Designing a minibinder against a death-on-curing family protein

Our target was a death-on-curing family protein from the Terrabacteria group. Its site was a mostly helical surface, with hydrophobic patches set among charged side chains and a short strand and loops alongside.

Here is the target sequence: MEFPTLSDVLSIHRLIVAETGGQSGLRDQGLLESALKAAENRHYYEEADVIACAATYAYHLCMAHAFIDGNKRVAAAVSETFLLINGWQLRMENVALVDMFLKIADGALLRDAIEEAFRHHAVAIGG

And here is the 65-residue minibinder we started from: MKSSPFLLAFVLFFASRAGGEESEEMKELKEEAEELSRRSSGPLRKIERLADEAEDRYEAIKRLD

Backbone model:
Amino acid sequence: MEFPTLSDVLSIHRLIVAETGGQSGLRDQGLLESALKAAENRHYYEEADVIACAATYAYHLCMAHAFIDGNKRVAAAVSETFLLINGWQLRMENVALVDMFLKIADGALLRDAIEEAFRHHAVAIGG
Amino acid sequence: MKSSPFLLAFVLFFASRAGGEESEEMKELKEEAEELSRRSSGPLRKIERLADEAEDRYEAIKRLD
């Protein structure tokens, strides 16, 4: 299972903010590191599969508020990239994806519900 | 040095269809990702094919925050 490094996520945030606007600051690296470890630890200690880890990234990156701007954007990009590199395509409409991340940020959609949504929409990449 | 496969996957799927001006960093990452994709039958090649079928995902994500 391919996990993002801290460096990967910082680079993704920088690229997103450079194209879309917003401040490029990292508010708290410790919060970012904790969010990344949440998914890795679920894999190693709870035997979480790719879908469960992706949902864990989506939830914790979105809610950690580690960046000044772009927390939802990073959470969406990192969680879907994680699915892709680990063999899953997320067949979810753009409007539904955006709505999901707005609900996560509002506290209206929790980790188990995100996992259920990803599991419902994820399709194994053939080959 | 060489970029991680995770970062290159992001670039291939989310940024591959940027039609406007892009930074030198993004250009270099795209070139690196495309070269690695051509040289292997690994996950990056599959992701590149899926990016051709996925429209407007990056634009949708850009509207968050």

Nothing was measured in a lab: every structure and every verdict was a computed prediction.

At the start, the binder's first helix laid several phenylalanines across the target's helices. Its second helix met target R14 and L15, its third met target L84, Q89 and I125, and its fourth helix and tail ran past target N94, E80, R73 and K72. Each step applied a set of binder edits to the best design so far.

Step 1. For P5→I + M26→L, the predicted verdict was neutral. In the first helix, isoleucine settled against target I85, which proline had only grazed. In the second, leucine took over methionine's contact with target L15. The extra packing brought no clear benefit, and we kept the starting design.

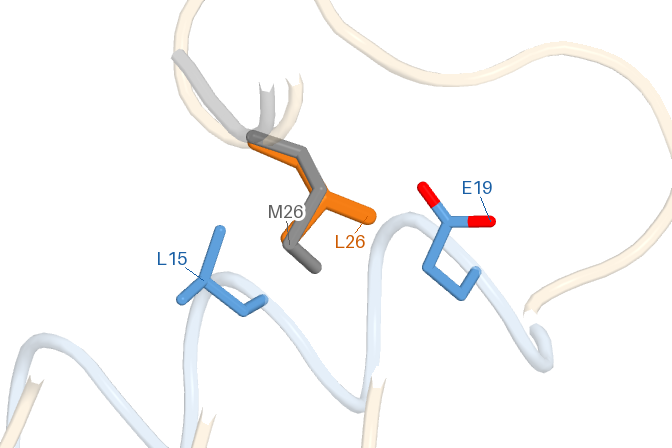
Binder edit M26→L beside target L15 and E19, with the old side chain in gray, the new one in orange and target residues in blue. In every panel, a dashed line is a polar contact in that particular model; the text follows the consensus of the predictions, so the two can differ.

Step 2. F13→I + I47→V + E55→N sent predicted affinity down. The smaller side chains still reached target L84, and I13 also met target E80, but loop position 55 lost its backbone hydrogen bond to target N94. Thinner packing or the missing bond could have been responsible.

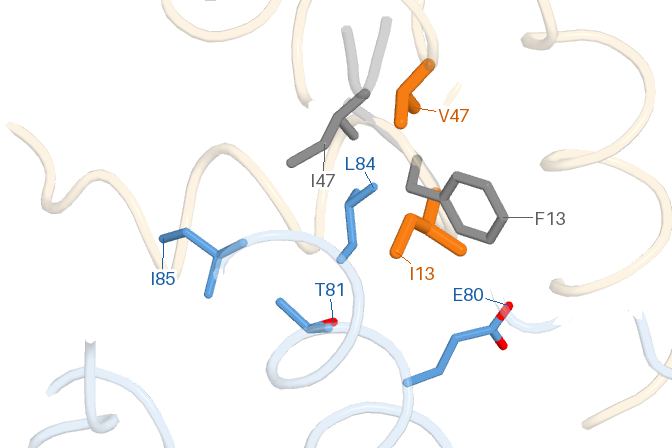
Binder edits F13→I + I47→V near target E80, T81, L84 and I85.

Step 3. Following E25→W + L50→F + I61→W, the target was expected to be bound less well than by the best design so far. W25 traded a salt bridge to target R14 for packing, and F50 lost target Q89. In the fourth helix, W61 kept target R73 but exchanged A76 for I16 and A77. Larger rings found new neighbors, apparently without fitting better.

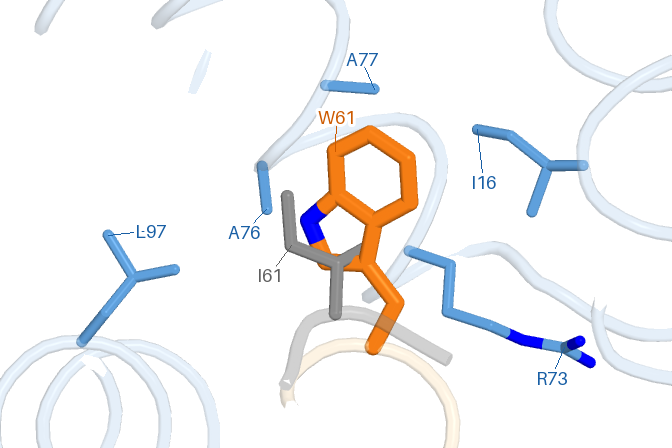
Binder edit I61→W among target I16, R73, A76, A77 and L97.

Step 4. L50→H + R57→T was modelled as unfavorable. In the fourth helix, R57 had made a salt bridge to target E80 and hydrogen bonds to target N94 and the backbone of L90 and M92. Threonine, short and uncharged, kept none of these. Losing that network was a likely cause, although H50 also drew away from target Q89 and I125.

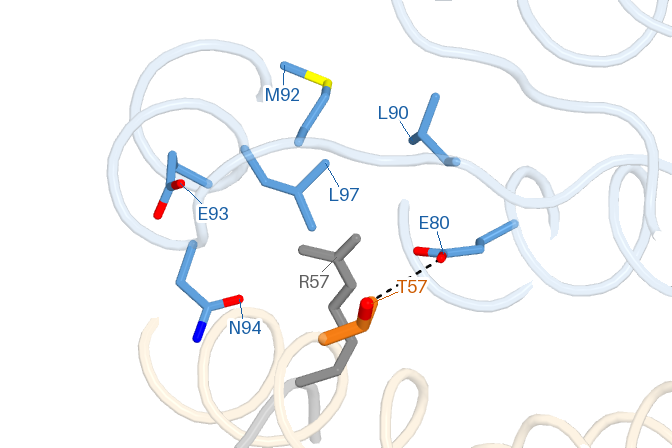
Binder edit R57→T facing target E80, L90, M92, N94 and L97.

Step 5. The F6→E + I47→K variant's predicted affinity fell sharply. F6 had nestled among target P4, I12, V78, T81, F82 and I85, while I47 had rested on target L84. The variant could not be placed reliably, so its contacts were unknown. Putting charges against these greasy surfaces was probably costly.

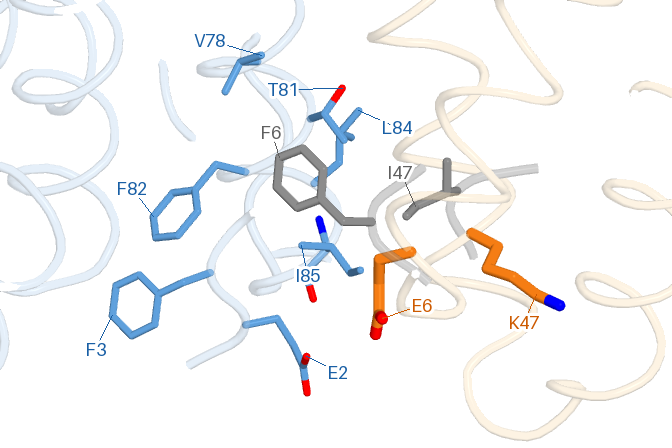
Binder edits F6→E + I47→K, laid onto the earlier design's pose, near target V78, T81, F82, L84 and I85.

Step 6. For V11→A + E55→D, the computed verdict was a tie. V11, in the first helix, had only brushed target L15, so alanine had little to lose. D55 gave up the backbone bond to target N94 and sat near the like charge of target E93, while binder S23 gained a hydrogen bond to target E19. The starting design stayed.

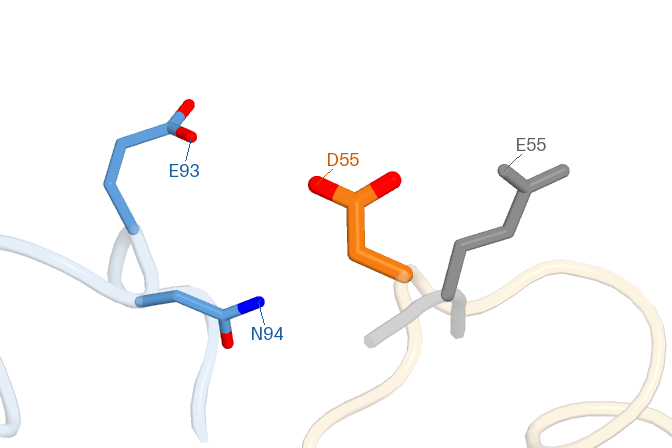
Binder edit E55→D beside target E93 and N94.

Step 7. F13→Y + D56→G sent predicted affinity up. Tyrosine kept the ring against target L84 and added a hydrogen bond to target Q89. Glycine lost the loop's bond from position 56 to target N94, while nearby binder E53 gained a salt bridge to target R91. A hydroxyl may have suited this polar border, or a more flexible loop may have helped. We carried both edits forward.

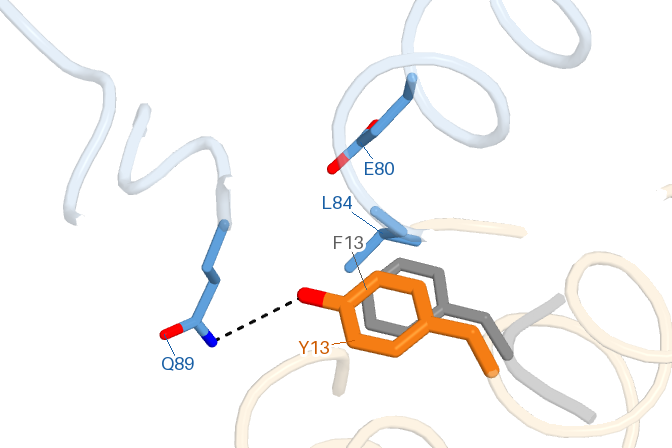
Binder edit F13→Y near target E80, L84 and Q89.

Step 8. Following E22→L + Y58→L + D65→Q, the target was expected to be bound better than by the best design so far. In the fourth helix, L58 lay against target E19 and T20, where tyrosine had touched target I16 and hydrogen-bonded to E19. At the tail, Q65 made a backbone hydrogen bond to target K72, which aspartate had by then only skimmed. Loop position 22 stayed peripheral, but neighboring S23 gained hydrogen bonds to target E19. No single edit could take the credit, and all three went forward.

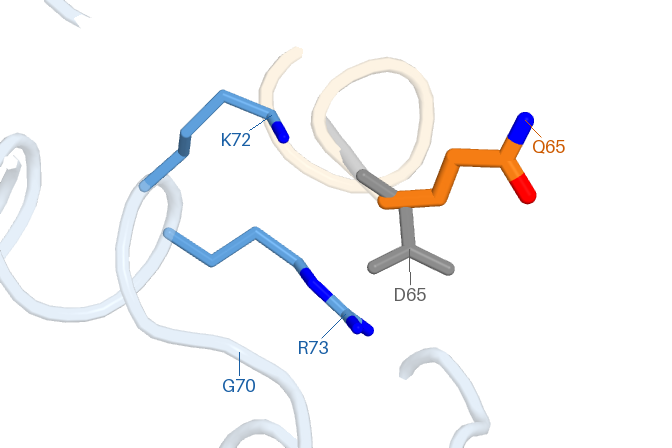
Binder edit D65→Q beside target G70, K72 and R73.

Step 9. F10→L + R57→Q + I61→V was predicted to be unfavorable. F10 had spanned target I12, L15, I16, A77 and T81; leucine reached only I12, and binder F6 slipped from part of its pocket. Q57 hydrogen-bonded to target E80 and N94 but could not form the salt bridge. V61 kept isoleucine's partners, so suspicion fell mainly on the other two edits.

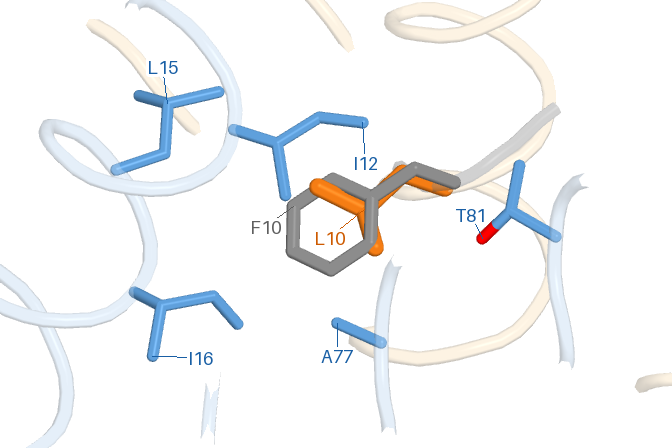
Binder edit F10→L among target I12, L15, I16, A77 and T81.

Step 10. The Y13→F + L29→A variant's modelled affinity decreased. In the second helix, alanine no longer reached target L15, a plausible cost. Both rings at position 13 lay against target E80 and L84, and tyrosine's bond to target Q89 was already absent from the best design so far. The contacts therefore did not reveal what the hydroxyl contributed, if anything.

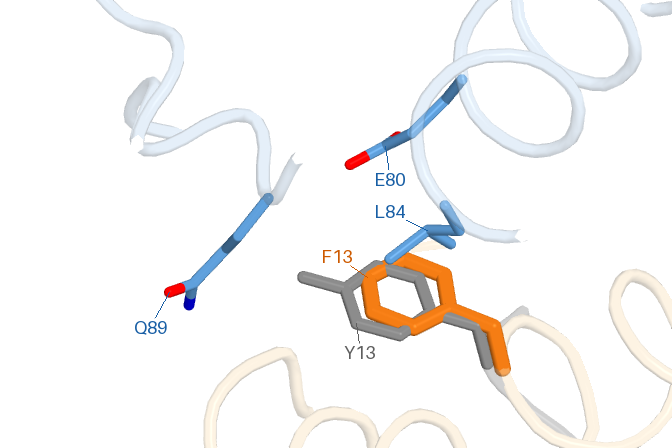
Binder edit Y13→F near target E80, L84 and Q89.

Step 11. For S3→P + E55→P, the predicted verdict was neutral. Position 3 had no lasting contact in either form. P55 removed a negative charge near target E93 and still hydrogen-bonded to target N94, which suggested that the repulsion had mattered little. Neither edit was kept.

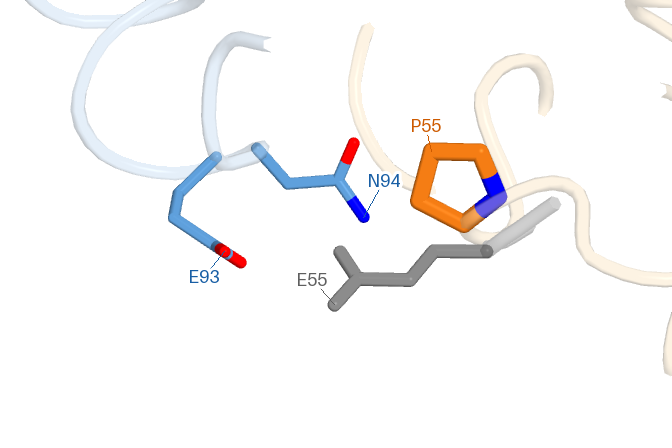
Binder edit E55→P beside target E93 and N94.

Step 12. P43→K + A54→S + G56→N left predicted affinity about flat. In the third helix, K43 leaned on target I85 and hydrogen-bonded to its backbone, where proline had hardly reached. S54 brushed target Q89, and N56 retained the backbone bond to target N94 that glycine had regained. These additions at the rim brought no net gain and were dropped.

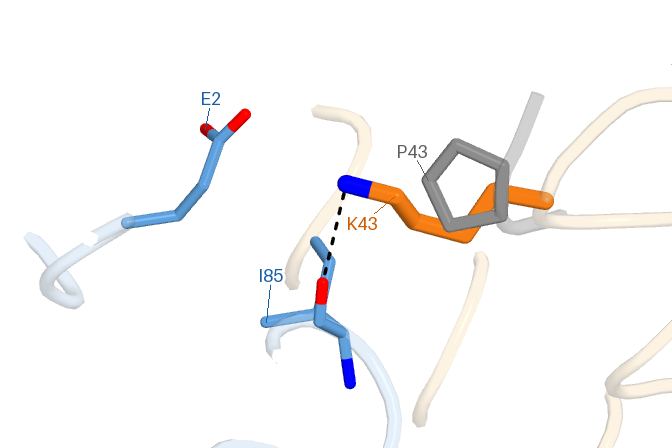
Binder edit P43→K near target E2 and I85.

Step 13. Following L29→W + L64→Y, binding was expected to be far weaker than with the best design so far. In the tail, L64 had fitted among target K72, R73, V98, F101 and L102. Tyrosine picked up target A76 but lost L102 and the backbone hydrogen bond to R73. That pocket may have been a poor match for a long, polar-tipped ring, though W29, still against target L15, could also have hurt.

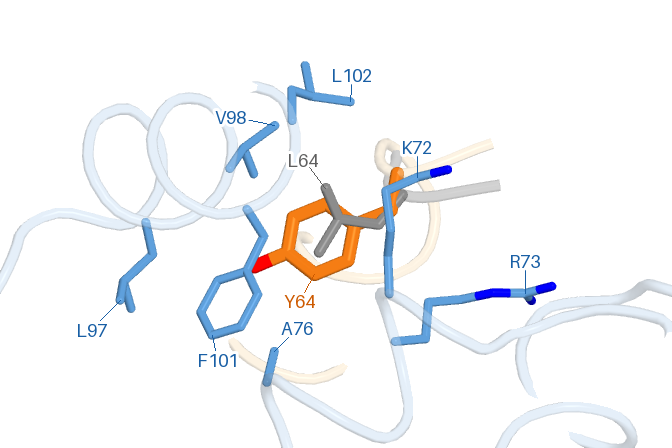
Binder edit L64→Y among target K72, R73, A76, V98, F101 and L102.

Step 14. F6→K + E25→L was modelled as strongly unfavorable. No trustworthy pose emerged. Lysine replaced the ring that had filled the hydrophobic pocket, and leucine could not supply E25's salt bridge to target R14. With step 5, this suggested that position 6 tolerated neither charge, although each had come with another edit.

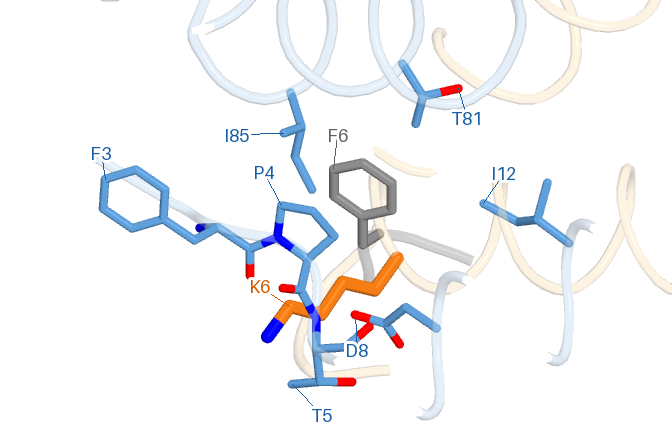
Binder edit F6→K, laid onto the earlier design's pose, near target P4, D8, I12, T81 and I85.

Step 15. The P5→R + P43→K + L50→A variant's predicted affinity was roughly maintained. R5 formed a salt bridge to target E2, and K43 again bonded to the backbone of target I85. Alanine still touched target Q89 and I125, so leucine's bulk seemed dispensable here. The new polar contacts may have been too exposed to water to add much, and we kept none of these edits.

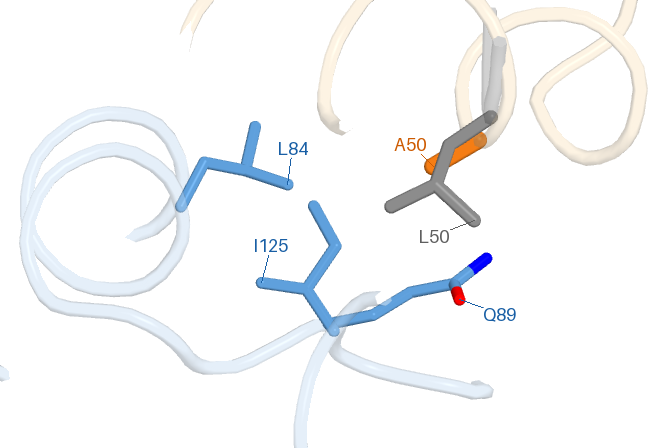
Binder edit L50→A near target L84, Q89 and I125.

Step 16. For P43→F + R57→S, the predicted verdict was a large loss. F43 gained packing against target L84 and I85, but serine lost all of arginine's contacts with target E80, M92, N94 and L97. As in steps 4 and 9, the likeliest reading was that this spot called for arginine's reach and charge.

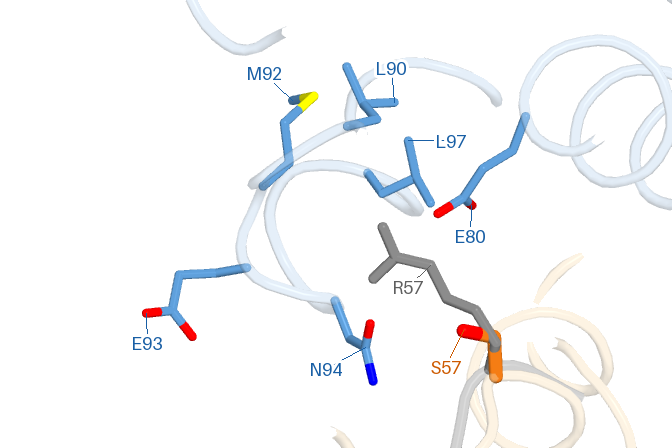
Binder edit R57→S facing target E80, L90, M92, N94 and L97.

Step 17. Y13→F + L58→Y + Q65→D sent predicted affinity steeply down. All three edits restored starting residues. F13 kept tyrosine's partners, Y58 lost target T20, and binder I61 lost target I16. D65 traded its backbone bond to target K72 for salt bridges with K72 and R73, which looked attractive, so the contacts did not readily explain a loss this large. The result supported Y13, L58 and Q65 as a group.

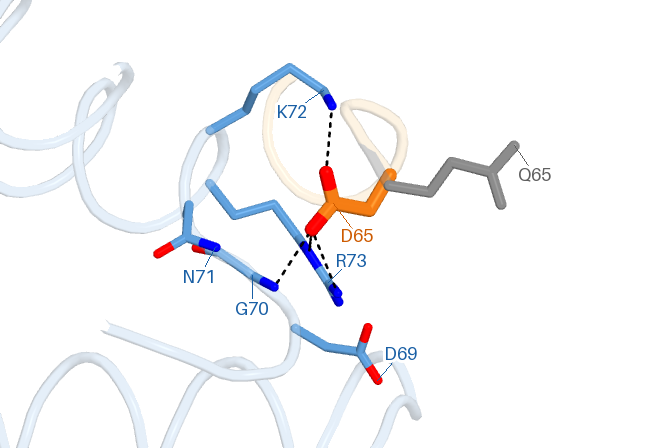
Binder edit Q65→D beside target G70, N71, K72 and R73.

The best design overall came from step 8 and carried F13→Y + E22→L + D56→G + Y58→L + D65→Q. It was predicted to bind far better than the start, with a confidently modelled interface.

Here is its sequence: MKSSPFLLAFVLYFASRAGGELSEEMKELKEEAEELSRRSSGPLRKIERLADEAEGRLEAIKRLQ

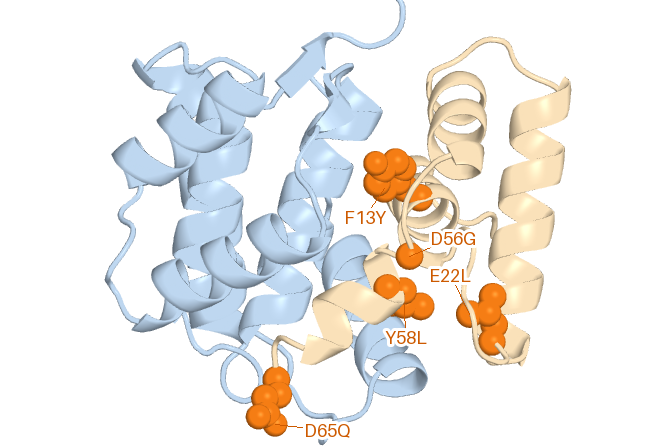
The whole final complex, with the target in pale blue, the binder in pale orange and side chains that differ from the start as orange spheres.

So what did this target want from a binder? Edits always came in groups, so the answer at any one position is an inference. The predictions favored aromatic rings at binder positions 6 and 10, set into the hydrophobic surface around target I12 and T81. They favored arginine at binder position 57, reaching target E80, N94 and the backbone of M92, and leucine at binder position 64, beside target V98, F101 and L102. Around those anchors, they preferred binder Y13, L58 and Q65 together, with E25 paired to target R14 and L29 covering target L15.

The predictions argued against a charge at binder position 6, a smaller side chain at 10, a short or neutral one at 57, and bulky rings at 61 or 64. Binder positions 3, 5, 43 and 55 accepted some changes, but extra contacts at the rim earned no predicted improvement and did not make up for a lost anchor.